Q: What surface of the target does the binder cover?

A: The target is the transcription elongation factor GreA from a Parcubacteria group bacterium. The binder's two helices lie along a largely helical face, with a short strand at one end, where hydrophobic side chains mix with glutamines and charged residues. All structures and binding effects here are computed predictions, not measurements.

Q: Here are the starting sequences.

Target: MVSQPGPQYLSKEKYQQLQEELNKLVTITIPLIAKRIDDAKQMGDLSENAEYQTAREEMAWAQSRIKEIGYILQQAQIIEDGGLTHDVVQIGSKIIVETNGKKKEYTIVGAQEADPLTGKISNESPLGVAFLGKKGGDRIHVQVPAGNLEYTIVGIE

Binder: SRRERIERQLRALVRFLNFLLDQLDKALESGTPQQIMKIVKAIQKVLKRMMKKMKEYVEEVEAEAAQ

Each step substitutes binder residues in the template, the best design so far. What does L10N+L24V do?

A: It is predicted to diminish binding sharply. In the binder's first helix, Leu10 grazes the target's Tyr15, Leu73 and Gln74, while Leu24 rests against its Met59. The variant cannot be placed reliably, so its contacts are unknown. Both substitutions remove hydrophobic surface, but their effects cannot be separated.

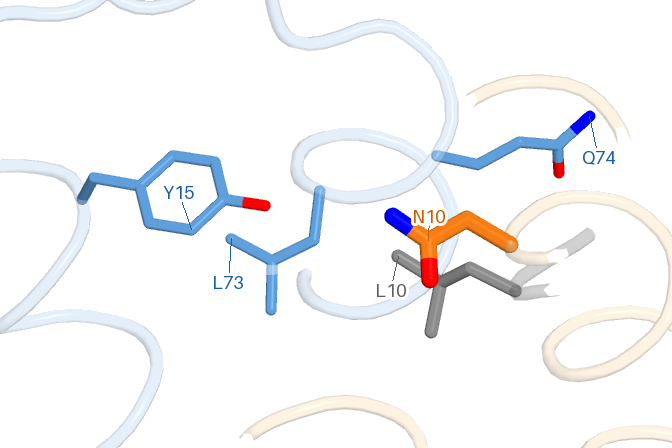
L10N near the target's Tyr15, Leu73 and Gln74, with the old side chain gray, the new one orange and target residues blue. The close-ups each come from a single predicted structure, whose polar contacts are dashed; the text counts only contacts that most of the models share.

Q: What about E29M?

A: A large reduction in affinity is expected. Binder Glu29, late in the first helix, lightly contacts the target's Lys41, Tyr52 and Arg56; methionine only brushes Arg56. The binder shifts, its Asp25 loses a salt bridge to Arg56, and its Leu28 leaves the target's Ala34 and Ile37. This positively charged patch may need an acidic partner.

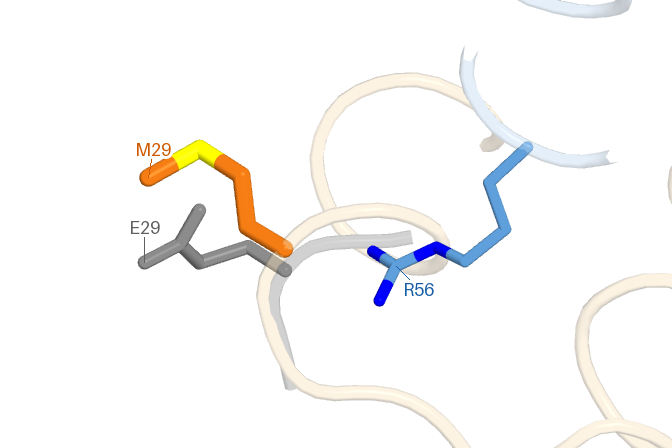
E29M beside the target's Arg56, with the old binder overlaid on the new pose.

Q: And E29D?

A: That is predicted to boost binding, and it becomes the template. Aspartate forms a salt bridge with the target's Arg56, which glutamate only skims, so the shorter side chain may position the charge better here. Elsewhere, binder Ala65 gains contact with the target's Glu80, while binder Leu28 loses the target's Ala34.

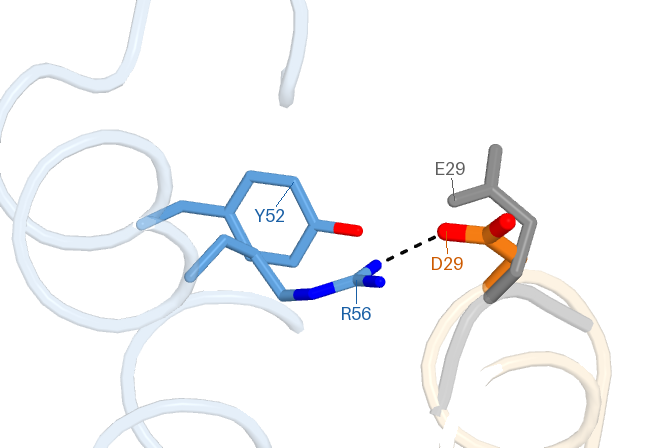
E29D with the target's Tyr52 and Arg56.

Q: How does V14I+M50G fare?

A: The pair is computed to be strongly unfavorable. In the binder's first helix, Ile14 meets the target's Gly70 and Gln74 just as valine does. In the second, Gly50 gives up methionine's faint contact with the target's Leu22. Such small contact changes explain little. Glycine may destabilize the helix, but neither substitution is tested alone.

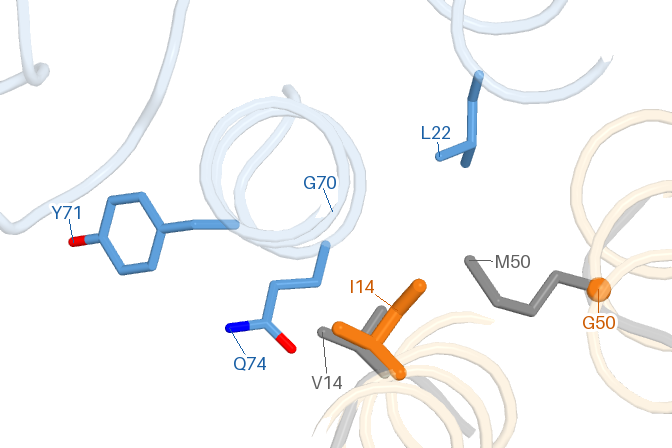
V14I+M50G with the target's Leu22, Gly70, Tyr71 and Gln74.

Q: What happens with N18A?

A: Affinity is expected to fall. Asparagine and alanine at this position in the binder's first helix both make only slight contact with the target's Lys67, so the contacts leave the result unexplained. The template keeps Asn18.

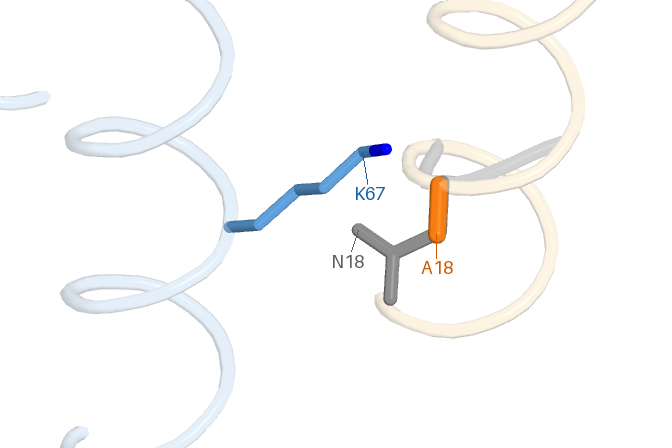
N18A next to the target's Lys67.

Q: What does L47I do?

A: It is predicted to diminish binding greatly. Leu47, midway along the binder's second helix, nestles against the target's Leu22, Asn23 and Val26. Isoleucine keeps Leu22 and Val26 but loses Asn23, which binder Met51 picks up. The two side chains are equal in size, so shape probably matters: isoleucine branches closer to the backbone and is less suited to helices.

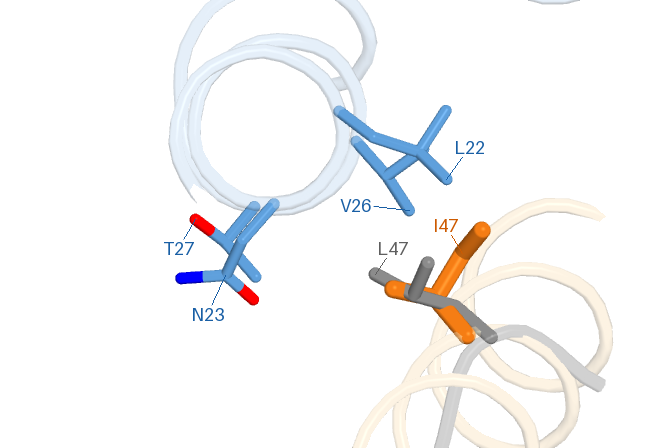
L47I among the target's Leu22, Asn23, Val26 and Thr27.

Q: And Q44F?

A: This is computed to be highly unfavorable. Gln44, in the binder's second helix, lies against the target's Val26 and hydrogen-bonds to its backbone. With phenylalanine, no dependable binding arrangement emerges. The ring cannot make that hydrogen bond and may be too bulky for the space.

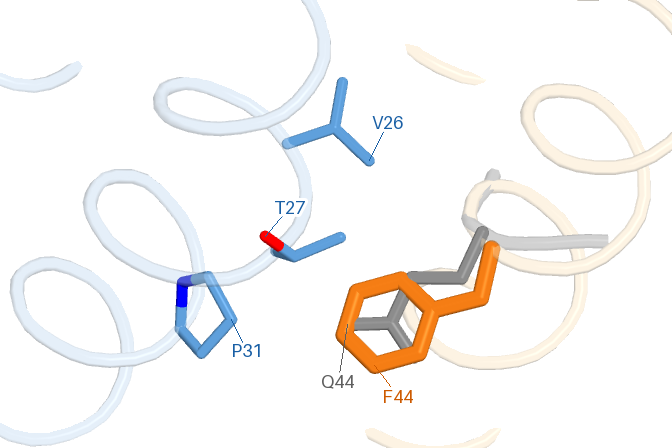
Q44F near the target's Val26, Thr27 and Pro31.

Q: What comes of L17D+D22E?

A: A steep drop in affinity is expected. In the binder's first helix, Leu17 contacts the target's Ile66, and Asp22 forms a salt bridge with its Lys67. The variant's placement is too uncertain to give new contacts. A charge against hydrophobic Ile66 seems the likelier problem, since D22E stays acidic, but the pairing leaves that unproven.

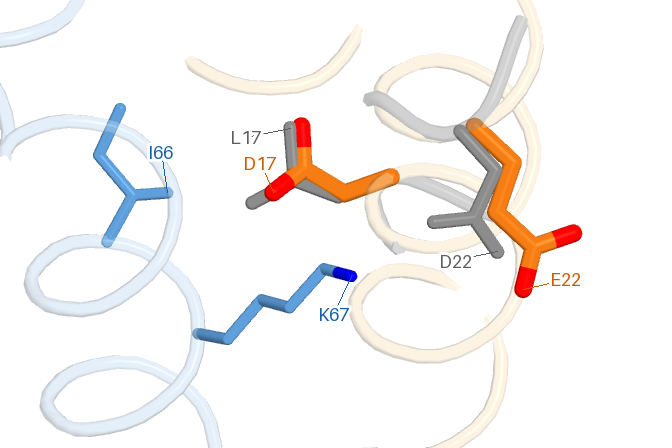
L17D+D22E with the target's Ile66 and Lys67, the variant overlaid on the earlier pose.

Q: How about M54N?

A: Binding is predicted to diminish substantially. Met54, in the binder's second helix, fits among the target's Tyr15, Gln19 and Leu73. Asparagine keeps Tyr15 and Gln19 and adds a hydrogen bond to Tyr15, but no longer reaches Leu73. The new bond apparently cannot replace a longer, nonpolar side chain.

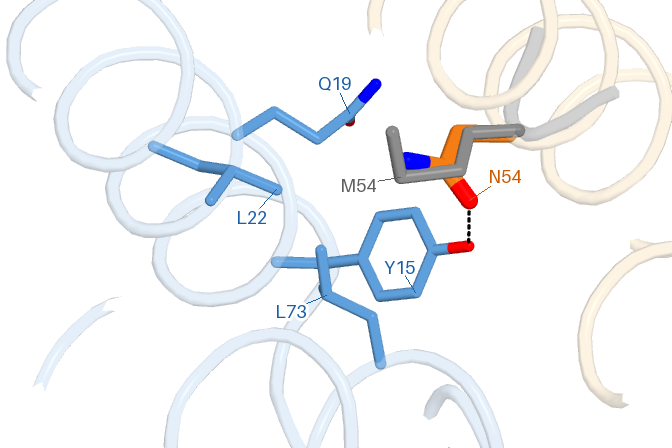
M54N with the target's Tyr15, Gln19, Leu22 and Leu73.

Q: What is the result of I36L+I43P?

A: It is computed to be very unfavorable. In the binder's second helix, Ile36 just reaches the target's Ala34 and Lys41, and Ile43 leans on its Val26. The variant has no trustworthy position on the target. Proline interrupts helical hydrogen bonding, making I43P the natural suspect, though I36L may contribute.

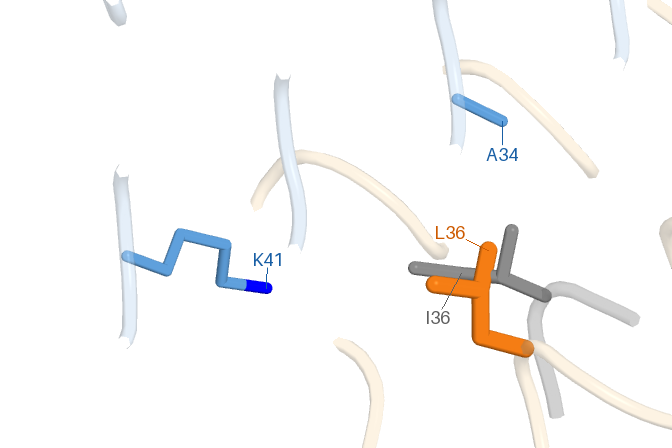
I36L near the target's Ala34 and Lys41, the variant overlaid on the earlier pose.

Q: And M54F?

A: It is expected to reduce affinity, though less than M54N. Phenylalanine keeps methionine's contacts with the target's Tyr15, Gln19 and Leu73 and adds Leu22. Binder Leu28 regains the target's Ala34, while binder Ala65 loses its Glu80. Extra contact need not mean a better fit: the site may prefer a chain that is both nonpolar and flexible.

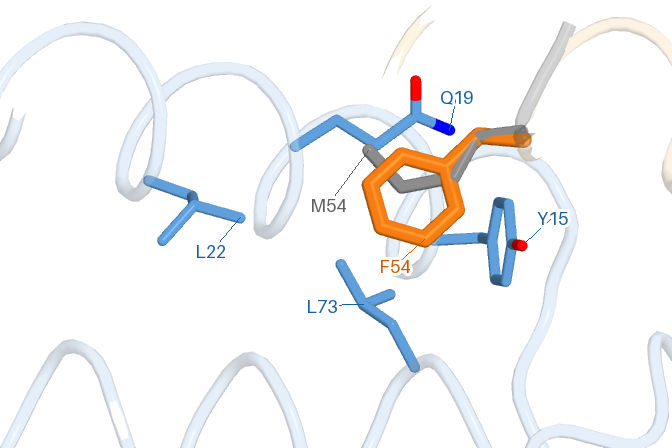
M54F with the target's Tyr15, Gln19, Leu22 and Leu73.

Q: What does Y57E do?

A: The substitution is predicted to diminish binding. Tyr57, late in the binder's second helix, lies against the target's Tyr15 and Ile78 and hydrogen-bonds to the backbone of its Ala76. Glutamate keeps Ile78 and hydrogen-bonds to Tyr15, but loses the backbone bond and the ring's broad surface. New contacts from binder Met51 to the target's Gln19, Leu22 and Asn23 apparently do not compensate.

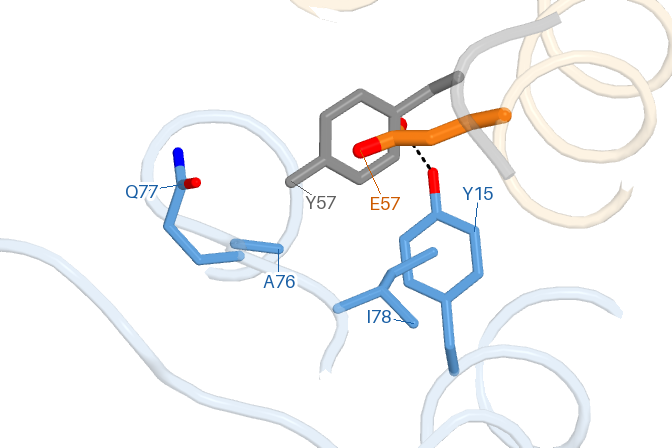
Y57E with the target's Tyr15, Ala76, Gln77 and Ile78.

Q: How does E7Q+T32D fare?

A: The pair is expected to enhance affinity, and it joins E29D in the template. Early in the binder's first helix, Glu7 by now only grazes the target's Gln77, whereas Gln7 hydrogen-bonds to the backbone of its Ala76. Unlike glutamate, glutamine can donate such a bond. Position 32, in the binder's loop, has no lasting target contact before or after.

Binder Leu10 also settles against the target's Gln74, and binder Arg11 and Asp29 gain backbone hydrogen bonds with its Gln74 and Lys41, respectively. Binder Gln44 loses its bond to the target's Val26. Gln7 has the visible role, but Asp32 could help by stabilizing the start of the second helix, so neither earns sole credit.

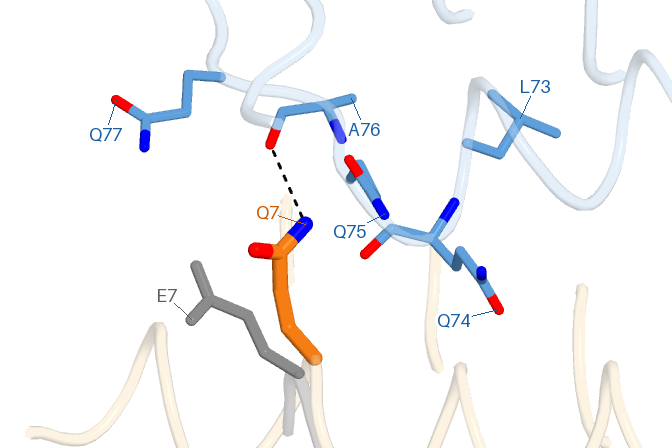
E7Q with the target's Leu73, Gln74, Gln75, Ala76 and Gln77.

Q: What about D29E?

A: Predicted binding is essentially unchanged, and the template keeps Asp29. Glutamate loses the salt bridge to the target's Arg56 and the backbone hydrogen bond with its Lys41, retaining only a light touch on Arg56. Aspartate's earlier advantage thus seems to depend on context. Across the variants at this position, negative charge appears more important than that particular bridge.

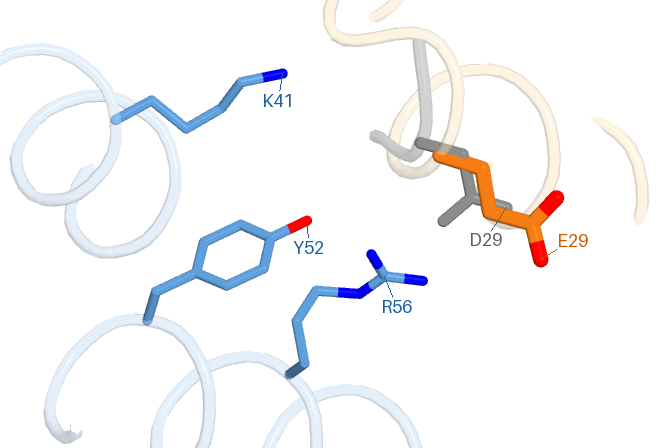
D29E with the target's Lys41, Tyr52 and Arg56.

Q: And L28I+P33K?

A: The pair is computed to be about neutral and is not carried forward. Binder Leu28 contacts the target's Ala34, Ile37 and Met59 and makes a backbone hydrogen bond with its Lys41. Isoleucine keeps Ile37 and Met59, adds Arg56 and loses the others. At the start of the binder's second helix, Lys33 forms a salt bridge with the target's Asp38, which proline only skims. However, binder Asp25 loses its bridge to Arg56, and binder Asp29 its bond with Lys41. Gains and losses may cancel.

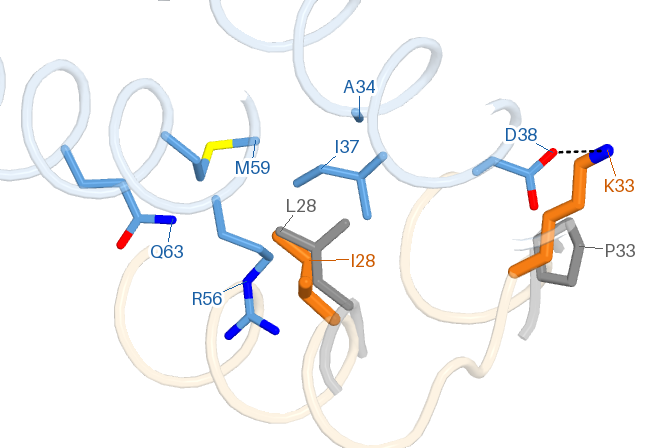
L28I+P33K with the target's Ala34, Ile37, Asp38, Arg56, Met59 and Gln63.

Q: What happens with V14R+E62Y?

A: It is predicted to diminish binding severely. Binder Arg14 keeps valine's contacts with the target's Gly70 and Gln74 and adds Tyr71. Near the binder's C-terminus, Tyr62 trades glutamate's salt bridge with the target's Lys12 for contact with Lys12 and a hydrogen bond to its Asp81. Binder Leu10 loses Gln74, and the backbone hydrogen bonds of binder Arg11 and Asp29 disappear. Crowding by arginine or the lost charge pair could be responsible.

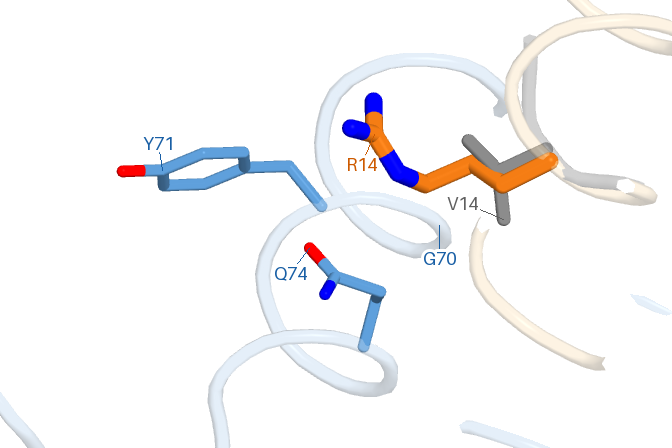
V14R with the target's Gly70, Tyr71 and Gln74.

Q: And V14R+V58I?

A: Affinity is expected to drop sharply. Binder Arg14 again adds the target's Tyr71, and here hydrogen-bonds to its Gln74. In the binder's second helix, Ile58 keeps valine's contacts with the target's Lys12 and Tyr15 and adds Gln16. As before, binder Leu10 and Arg11 lose their contact and backbone bond, respectively, with Gln74. The repetition suggests that arginine displaces its neighbors, although V14R is never tested alone.

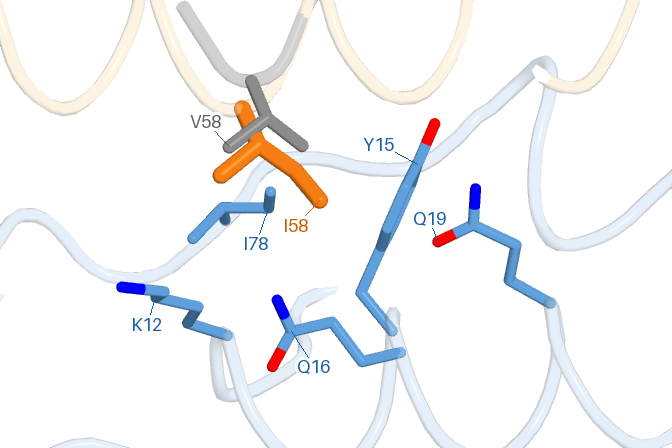
V58I with the target's Lys12, Tyr15, Gln16, Gln19 and Ile78.

Q: What does S30D do?

A: It is computed to be unfavorable. Ser30, ending the binder's first helix, brushes the target's Lys41, while aspartate holds no target contact. Binder Leu28 and Asp29 lose their backbone hydrogen bonds with Lys41, and binder Leu10 loses the target's Gln74, though binder Gln44 regains its bond to the target's Val26. Another negative charge between binder Asp29 and Asp32 may disturb the turn.

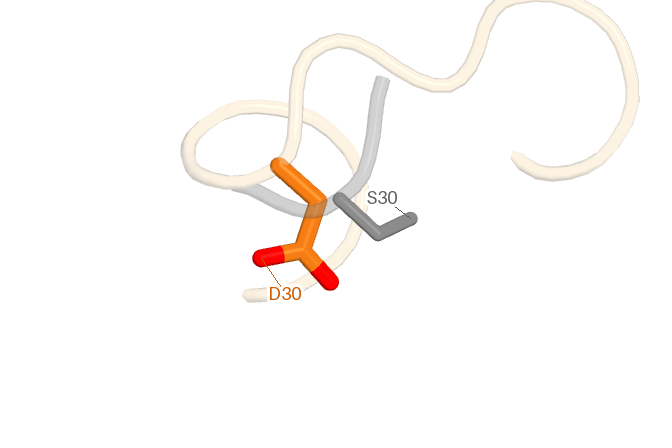
S30D, with the old binder overlaid on the new pose and no target residue close enough to draw.

Q: Which design is best overall?

A: The template carrying E7Q+E29D+T32D. It is expected to enhance affinity greatly over the start, and its interface is predicted with confidence.

Its sequence: SRRERIQRQLRALVRFLNFLLDQLDKALDSGDPQQIMKIVKAIQKVLKRMMKKMKEYVEEVEAEAAQ

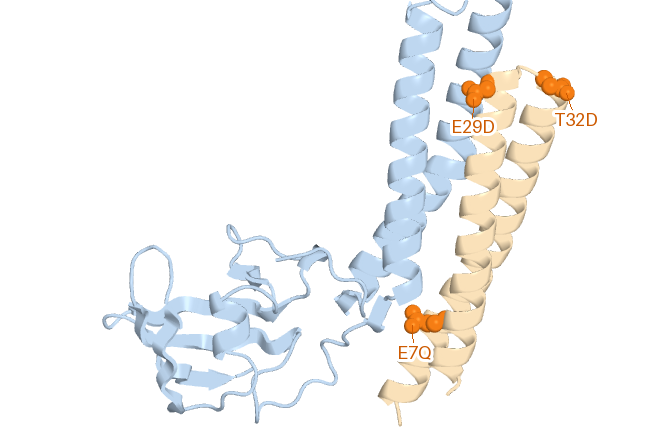
The whole final complex, with the target pale blue, the binder pale orange and the side chains that differ from the start as orange spheres.

Q: What does this target want from a binder?

A: The predictions favor two intact helices with closely fitted hydrophobic side chains. The clearest cases are binder Leu47 against the target's Leu22, Asn23 and Val26; flexible Met54 among its Tyr15, Gln19 and Leu73; and aromatic Tyr57 against its Tyr15 and Ile78, bonding to the Ala76 backbone. Binder Leu10, Val14, Leu17, Leu24, Leu28 and Ile43 extend that surface, though they are only varied in pairs, and Leu21 adds to it untested.

Around this core, the predictions favor an acid at binder position 29 near the target's Arg56, Gln7 together with Asp32, and keeping Asn18, Ser30 and Gln44. The best design also pairs binder Asp22, Asp25 and Glu62 with the target's Lys67, Arg56 and Lys12, respectively.

They argue against polar replacements in the hydrophobic core, isoleucine at binder position 47, rings at 44 or 54 and, less certainly, larger side chains at 14 or proline and glycine within the second helix. Added contacts alone do not ensure better predicted binding, especially when neighboring residues lose theirs.